# Nanobody variants against a periplasmic divalent cation tolerance protein

A glutamate that follows a histidine, a proline and a tyrosine in a surface loop marks this site on the periplasmic divalent cation tolerance protein from Pseudomonadota. A helix leads into the loop, and nearby strands add aromatic and acidic side chains.

Target sequence: MSELPQSLVLCTCPDQETARKLADQLVAERLAACVNIVPGLESVYEWQGKVERDAEVLLIIKTREDHYARVEKTIQQHHPYELPEILRVSLDGGLQDYLQWIDNALE

Starting nanobody, numbered sequentially along the chain: QLQLVESGGGLVQAGGSMRLSCAASGSIFGKYMGWHRQAPGKQRELVAAIRREWIKYDDSVKGRFTISRDNTKNTVYLQMNSLKVEDTAVYYCARLPLFRSFGDEYWGQGTQVTVSS

A model of the two together, with the target as the first chain:
């Protein structure tokens, strides 16, 4: 399968305020064409021997592979977590006009 | 292996001020660092924590204590103002991994703060 030069980055935030600041920063710096801010996330995990549950907010970041390092760095610099969830998802297809829009937004 | 050394404690009158320092043997950049205290007969409790601009205080010290850091000196500070007798405790500098963090916890040996009436 061919992987496209466009990609998604998934990142979780502790609250809506953090999510908005990160999304605004990424778009303003032309590191993301669009960021979806998805509330209503419940994260379940084990921490220090206990199962914890927290409300979080998901960012879906539309970007390009050659911008990923800068996206990652920007998130790390502005995220309150020491180890933020930052996951890159490669795309193997998409609506061509939408993919072009991503490219144009990041020129 | 991170070593933490506190300084600046001592005796102070109620209403007074005191500044604690915590020197770290290695980089504290990007890590949550904090101060805890343990009063006689009580459990150790968080006083304040800091990472970059993200700061948390225990409610009992808000408005009176200020945590800060100097990354070039690998030092964390606790400015304590308007001290009360109930602030009397041994104060510990700590590196405690919080949720979504990495690494081991480290503690200093502590410095005594005594607030007299």
């Amino acid at each position: 399968m061919s992987e496209l030069p466009q990609s998604l980055v998934l990142c979780t935030c502790p609250d809506q305020e953090t999510a908005r600041k990160l999304a605004d920063q990424l778009v303003a710096e032309r590191l993301a064409a669009c960021v979806n801010i998805v509330p209503g996330l419940e994260s379940v995990y084990e921490w220090q021997g206990k199962v914890e549950r927290d409300a979080e907010v998901l960012l879906i970041i539309k970007t390009r592979e050659d911008h990923y390092a800068r996206v990652e760095k920007t998130i790390q610099q502005h995220h309150p977590y020491e180890l933020p969830e930052i996951l890159r998802v490669s795309l193997d297809g998409g609506l061509q006009d939408y993919l072009q829009w991503i490219d144009n937004a990041l020129e | 292996q991170l070593q933490l050394v506190e300084s600046g404690g001592g005796l102070v009158q109620a209403g007074g001020s005191m500044r604690l320092s915590c020197a770290a043997s290695g980089s504290i950049f990007g890590k949550y660092m904090g101060w805890h205290r343990q009063a006689p007969g009580k459990q150790r409790e968080l006083v304040a924590a800091i990472r970059r601009e993200w700061i948390k205080y225990d409610d009992s010290v808000k408005g009176r204590f200020t945590i800060s850091r100097d990354n070039t000196k690998n030092t964390v500070y606790l400015q304590m103002n308007s001290l009360k007798v109930e602030d009397t405790a041994v104060y510990y500098c700590a590196r405690l991994p919080l949720f979504r963090s990495f690494g081991d916890e480290y503690w200093g040996q502590g410095t005594q703060v005594t607030v007299s009436s």

All structures and changes in binding come from computation, and none has been measured.

At the start, binder R95 in CDR3 forms a salt bridge with that glutamate, E82, and binder Y32 in CDR1 lies against it. In CDR2, R51, R52 and W54 cover the target from Q76 to E82, while CDR3 residues F99 and R100 reach toward its strands. Each mutant is built on and compared with the baseline, the best design so far.

## 1. K31A+F102Y

Predicted binding is much weaker with K31A+F102Y. Binder K31 in CDR1 and F102 in CDR3 only graze target E82 in the baseline, and the mutant has no reliable pose. Such marginal contacts do not explain so large a loss.

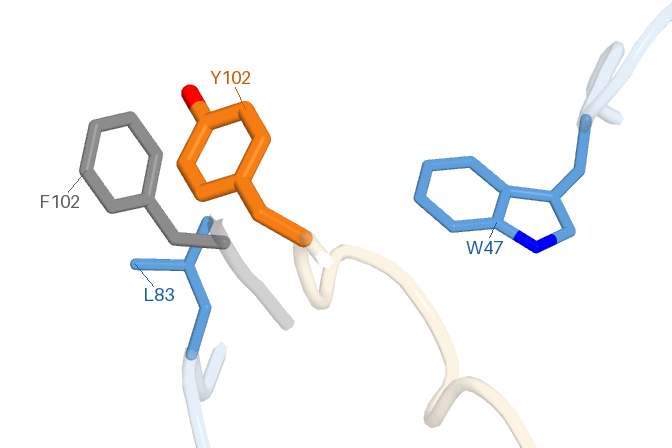
F102Y near target W47 and L83, with the old side chain gray, the new one orange and target residues blue. Here and below, any dashes link polar atoms that lie close in one sampled model; the text goes by what most predictions agree on, which may be fewer bonds.

## 2. F99K+R100G

The CDR3 mutant F99K+R100G underperforms in silico. Binder F99 rests on target Y45 and Y81, while binder R100 forms salt bridges with target E56 and E85. The mutant cannot be placed with confidence. Losing an aromatic ring and those charge pairs is a plausible cause, though the two effects are not separated.

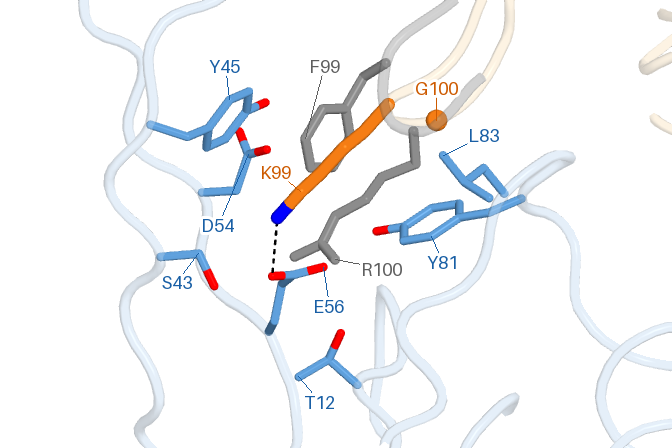
F99K+R100G beside target Y45, D54, E56 and Y81.

## 3. F99V+S101K

With F99V+S101K, predicted binding is stronger, and both swaps enter the baseline. The smaller binder V99 keeps contact with target Y81 and trades Y45 for D54. Where binder S101 lay against target E82, K101 stretches along target W47 to a salt bridge with E52, and its backbone bonds to Y45.

Binder R100 also gains target Y45 but loses its backbone bonds to E82 and L83, and binder L96 now meets target W47. CDR3 appears to profit from leaning toward the strands.

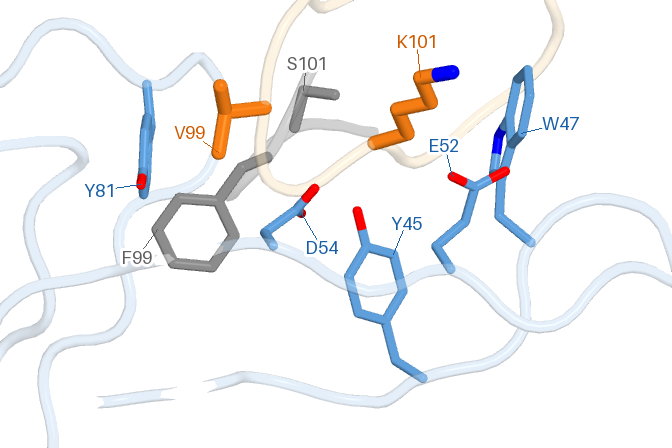
F99V+S101K among target Y45, W47, E52, D54 and Y81.

## 4. R52N+K101S

R52N+K101S is far less likely to bind, by the model. In the baseline, binder R52 hydrogen-bonds to the backbone of target Q76 and Q77, and binder K101 pairs with target E52. No dependable pose emerges. Shortening side chains on both flanks of the interface may be too much in this background, which need not condemn either swap alone.

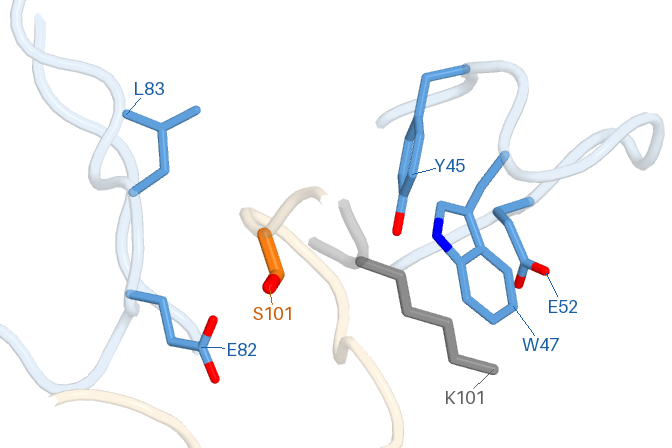
K101S with target Y45, W47, E52 and E82.

## 5. R52K+W54Y

The CDR2 pair R52K+W54Y underperforms badly in silico. Binder W54 covers target H78, H79 and P80, next to the helix backbone held by binder R52. Both swaps are conservative, yet the mutant's position is uncertain. Tyrosine's smaller ring and lysine's more limited hydrogen-bonding geometry may fit this surface poorly.

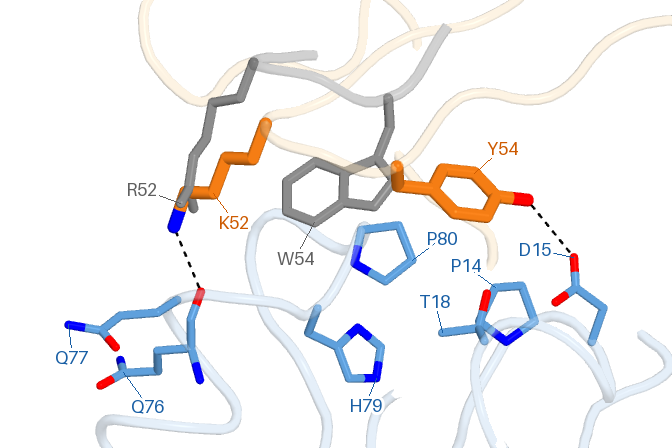
R52K+W54Y near target T18, Q76, Q77, H79 and P80.

## 6. R52F+R100I

Predicted binding becomes much weaker with R52F+R100I. In this baseline, binder R100 hydrogen-bonds to target T12 and pairs with E56 and E85, while binder R52 bonds to the target helix. Neither hydrophobic side chain can make those interactions, a likely reason that no convincing complex forms.

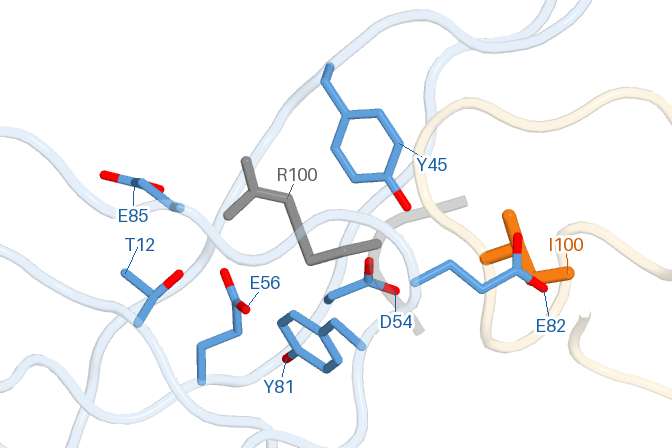
R100I amid target T12, Y45, E56, Y81 and E85.

## 7. R51K+K101I

By the model, R51K+K101I is far less likely to bind. Binder R51 in CDR2 hydrogen-bonds to the backbone of target H79, P80 and Y81. Lysine keeps the charge but probably cannot span those acceptors as arginine's broad guanidinium group does. Isoleucine at binder position 101 also cannot pair with target E52, and the pose is unresolved.

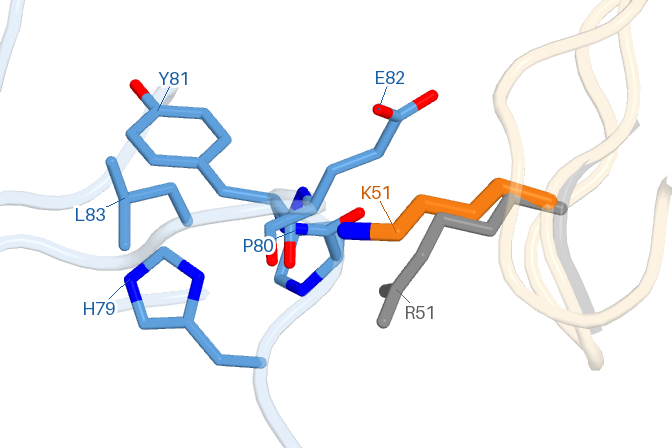
R51K against target H79, P80, Y81 and E82.

## 8. W54Q+K101M

W54Q+K101M gives much weaker predicted binding. Glutamine removes the binder ring lying over target H78, H79 and P80, and methionine keeps lysine's length without its charge for target E52. With no trustworthy pose, lost aromatic packing is only a suspected cause, although it also fits mutant 5.

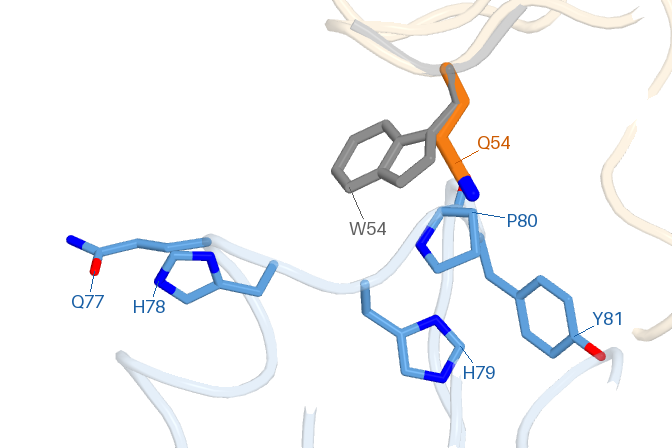
W54Q beside target H78, H79 and P80.

## 9. R100G+K101S

In silico, R100G+K101S underperforms by a wide margin. These adjacent CDR3 residues supply positive charge to target E56, E85 and E52, and without them the model finds no settled arrangement. Glycine probably leaves the space beside target Y45 and Y81 empty and may loosen the binder loop.

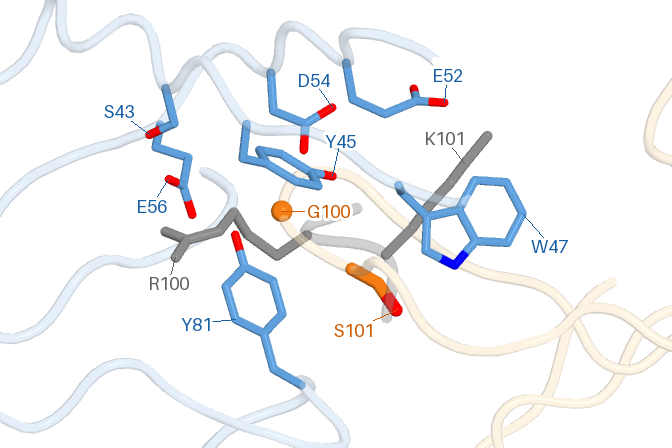
R100G+K101S with target Y45, W47, E52, E56 and Y81.

## 10. R51I+E105Q

The R51I+E105Q mutant is much less likely to bind, by the model. Isoleucine's side chain cannot replace the hydrogen bonds from binder R51 to the target loop, while binder E105 in CDR3 simply rests against target W47. The mutant lacks a credible pose. R51I is the more drastic change chemically, but its share is not isolated.

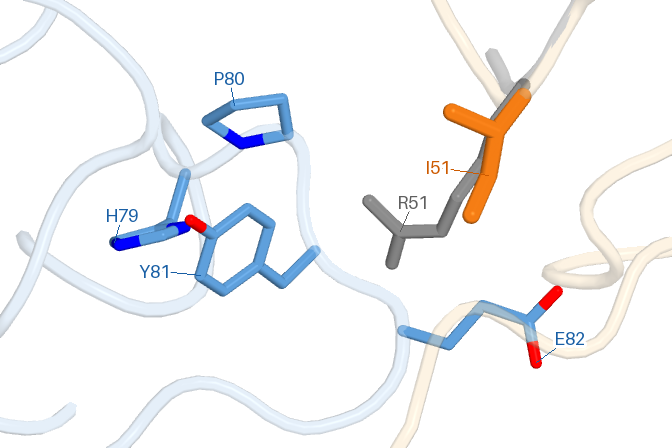
R51I next to target H79, P80, Y81 and E82.

## 11. V99Y+R100M

For V99Y+R100M, predicted binding is far weaker. Tyrosine adds bulk where binder V99 meets target D54 and Y81, and methionine offers nothing charged to target E56 and E85. No firm placement results, suggesting that a long, flexible chain is not enough at binder position 100, at least beside this tyrosine.

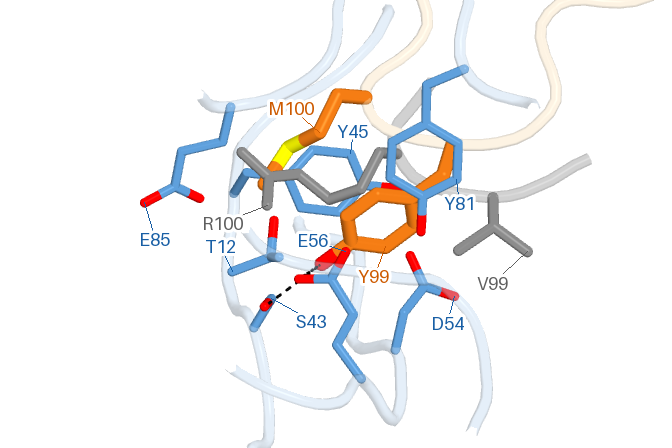
V99Y+R100M among target Y45, D54, E56, Y81 and E85.

## 12. L96F+K101W

L96F+K101W strongly underperforms in silico. Binder L96 and K101 both lie against target W47, but F96 makes no lasting target contact and W101 only brushes that ring. The salt bridge to target E52 disappears, and binder R100 loses hydrogen bonds to target T12 and Y45. The larger rings seem to disturb CDR3 without stacking usefully.

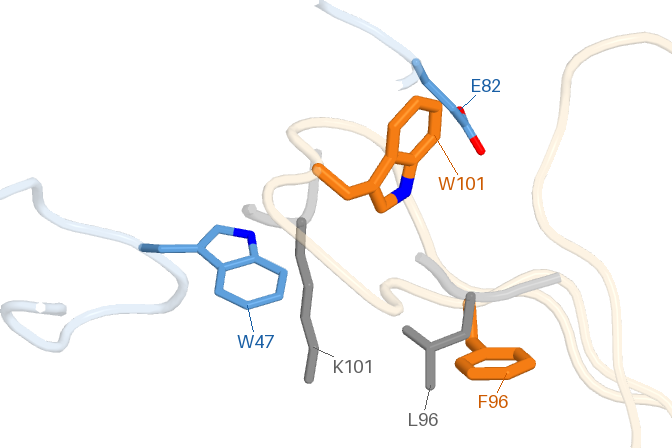
L96F+K101W near target W47 and E82.

## 13. Y32A+R95K

Predicted binding is weaker for Y32A+R95K. Binder K95 preserves the salt bridge with target E82, but A32 gives up the tyrosine's hydrogen bonds to target P80 and E82 and scarcely reaches either. Binder E53 picks up target Q77, while binder R51 exchanges its bond to target P80 for one to Q76. Reduced bulk around the target loop may explain the loss, as may lysine's different pairing geometry.

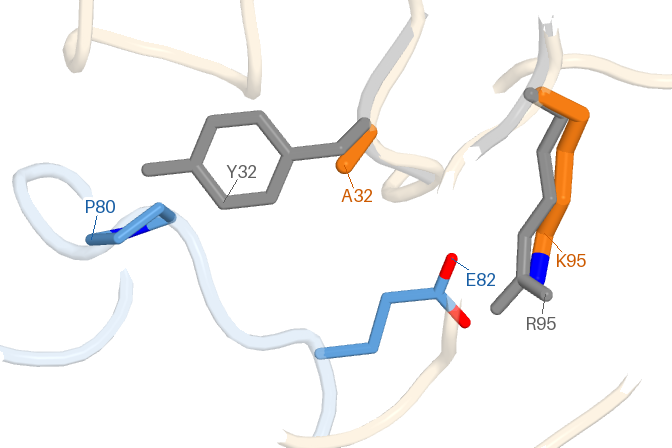
Y32A+R95K beside target P80 and E82.

## 14. Y32L+R52N

Y32L+R52N outperforms the baseline in silico, and both swaps are carried forward. Binder L32 loses the hydrogen bond to target P80 but retains its backbone bond to E82. Binder N52 still bonds to the backbone of target Q76 and now lies against Q77 instead of bonding to it.

Binder K31 settles against target E82, binder R51 reaches target Q76, and binder E53 pairs backbones with target Q77. The shorter asparagine may suit a close approach to the helix. Similar CDR2 contacts arise in mutant 13, however, so they alone do not explain the gain.

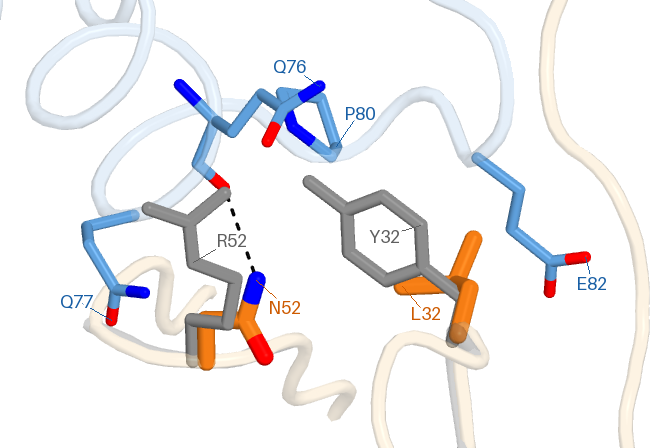
Y32L+R52N with target Q76, Q77, P80 and E82.

## 15. W54V+F102G

The model rates W54V+F102G far less likely to bind. Binder W54 now hydrogen-bonds to target T18 as well as covering H78, H79 and P80, and binder F102 touches target L83. Removing both rings leaves no reliable pose, probably because valine and glycine cannot fill the vacated space.

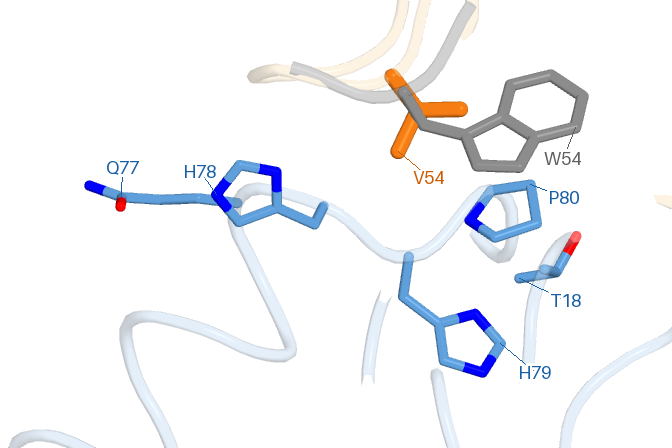
W54V near target T18, H78, H79 and P80.

## 16. V99R+K101S

V99R+K101S makes predicted binding stronger and becomes the baseline. Binder R99 keeps valine's contacts with target D54 and Y81 and extends to hydrogen-bond with the backbone of P14 and A55. Binder S101 gives up the salt bridge to target E52 but bonds to W47 and the E82 backbone.

Binder R100 regains its backbone pairing with target E82 and L83, and binder F102 bonds to E82, as binder K31, L32 and R51 lose contacts with that glutamate. Serine also appears in mutants 4 and 9, so its value seems to depend on its partners, here arginines at both 99 and 100.

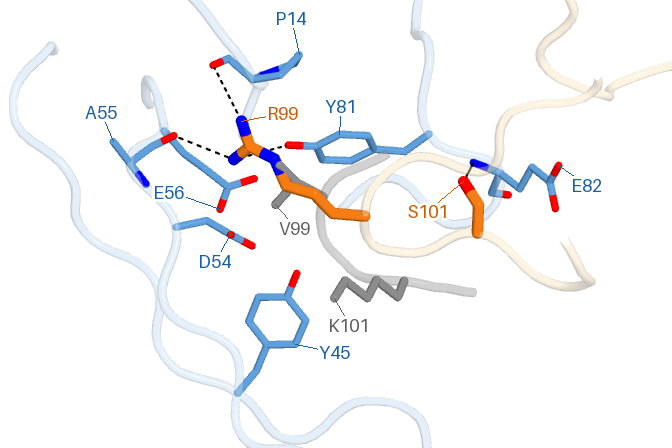
V99R+K101S among target P14, D54, A55, Y81 and E82.

## 17. E53T+R100Y

E53T+R100Y underperforms in silico. Binder T53 in CDR2 keeps the backbone pairing with target Q77 and adds hydrogen bonds to Q77 and H78. Binder Y100 retains the backbone bonds to target E82 and L83 and nestles among Y45, W47 and Y81, but loses the salt bridge to E56. Binder R99 also loses its bond to target P14, as S101 does to E82. The added packing apparently does not repay these polar losses.

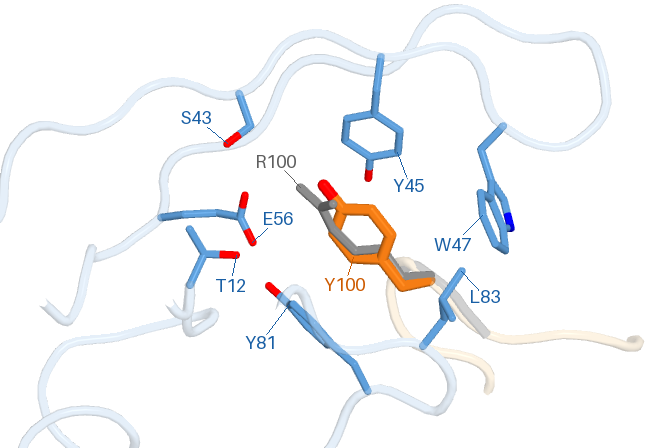
R100Y amid target Y45, W47, E56, Y81 and L83.

## 18. R51W+I55L

With R51W+I55L, predicted binding is much weaker. Binder R51 bonds to the backbone of target Q76, H79 and Y81, whereas binder I55 hardly reaches target K21. The mutant cannot be positioned reliably. A bulky tryptophan unable to reproduce arginine's hydrogen bonds is the likelier cause, consistent with mutants 7 and 10.

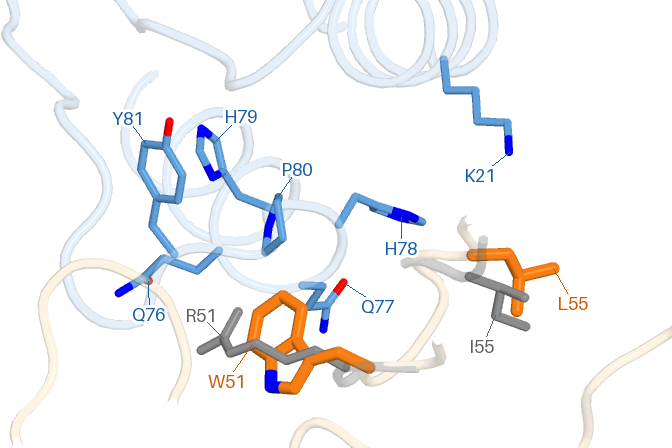
R51W+I55L near target K21, Q76, H79 and Y81.

## 19. K31Y+R100E

K31Y+R100E is far less likely to bind, by the model. Binder K31 only skims target E82, but R100E reverses the charge facing target E56. Repulsion in this acidic region plausibly explains why no well-defined complex emerges, and the baseline stands.

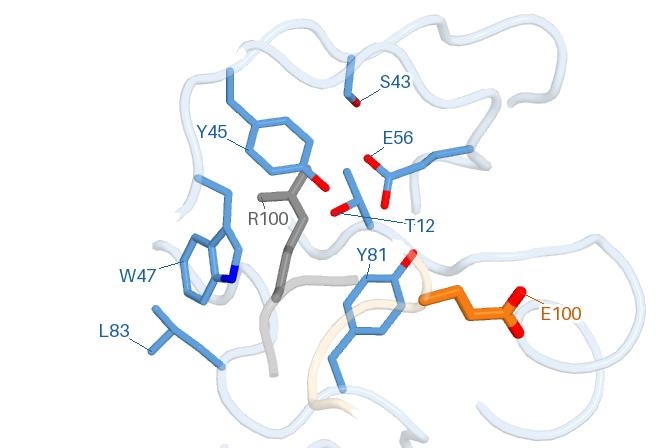
R100E beside target T12, Y45, E56 and Y81.

## The resulting design and what the target favors

Mutant 16 is the best design overall, with a confidently modelled interface and much stronger predicted binding than the start. Its net swaps are Y32L+R52N+F99R, since position 101 returns to serine.

Final sequence: QLQLVESGGGLVQAGGSMRLSCAASGSIFGKLMGWHRQAPGKQRELVAAIRNEWIKYDDSVKGRFTISRDNTKNTVYLQMNSLKVEDTAVYYCARLPLRRSFGDEYWGQGTQVTVSS

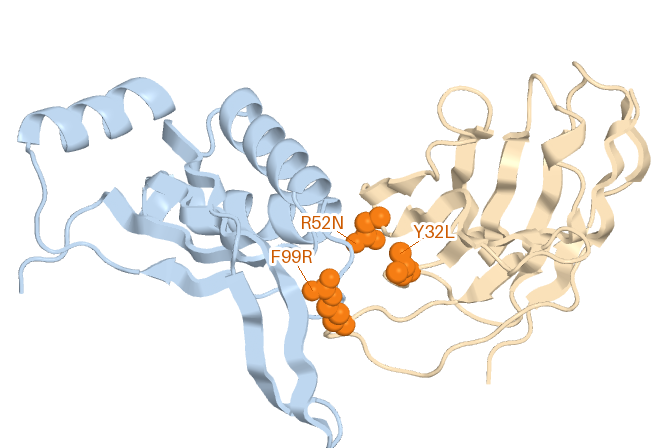
The whole final complex, with the target pale blue, the binder pale orange and side chains that differ from the start as orange spheres.

Every mutant carries two swaps, so preferences at single positions are inferences. The predictions favor a binder that holds the target's Q76 to L83 segment largely through backbone hydrogen bonds. In CDR2, this calls for arginine at 51 as a broad donor and tryptophan at 54 to cover target H78 to P80. Asparagine suits binder position 52 when paired with leucine at 32.

In CDR3, they favor arginine at 95 for target E82, at 99 for the target backbone at P14 and A55, and at 100 to lie against target Y45 and Y81 while pairing with E56. Binder position 101 depends on context, with lysine favored alongside V99 and serine alongside R99. Binder F102 supplies a ring against target W47 and L83.

The predictions argue against replacing binder R51, even with lysine, shrinking W54, removing or reversing the charge of R100, and placing large aromatic rings at 96 and 101 together.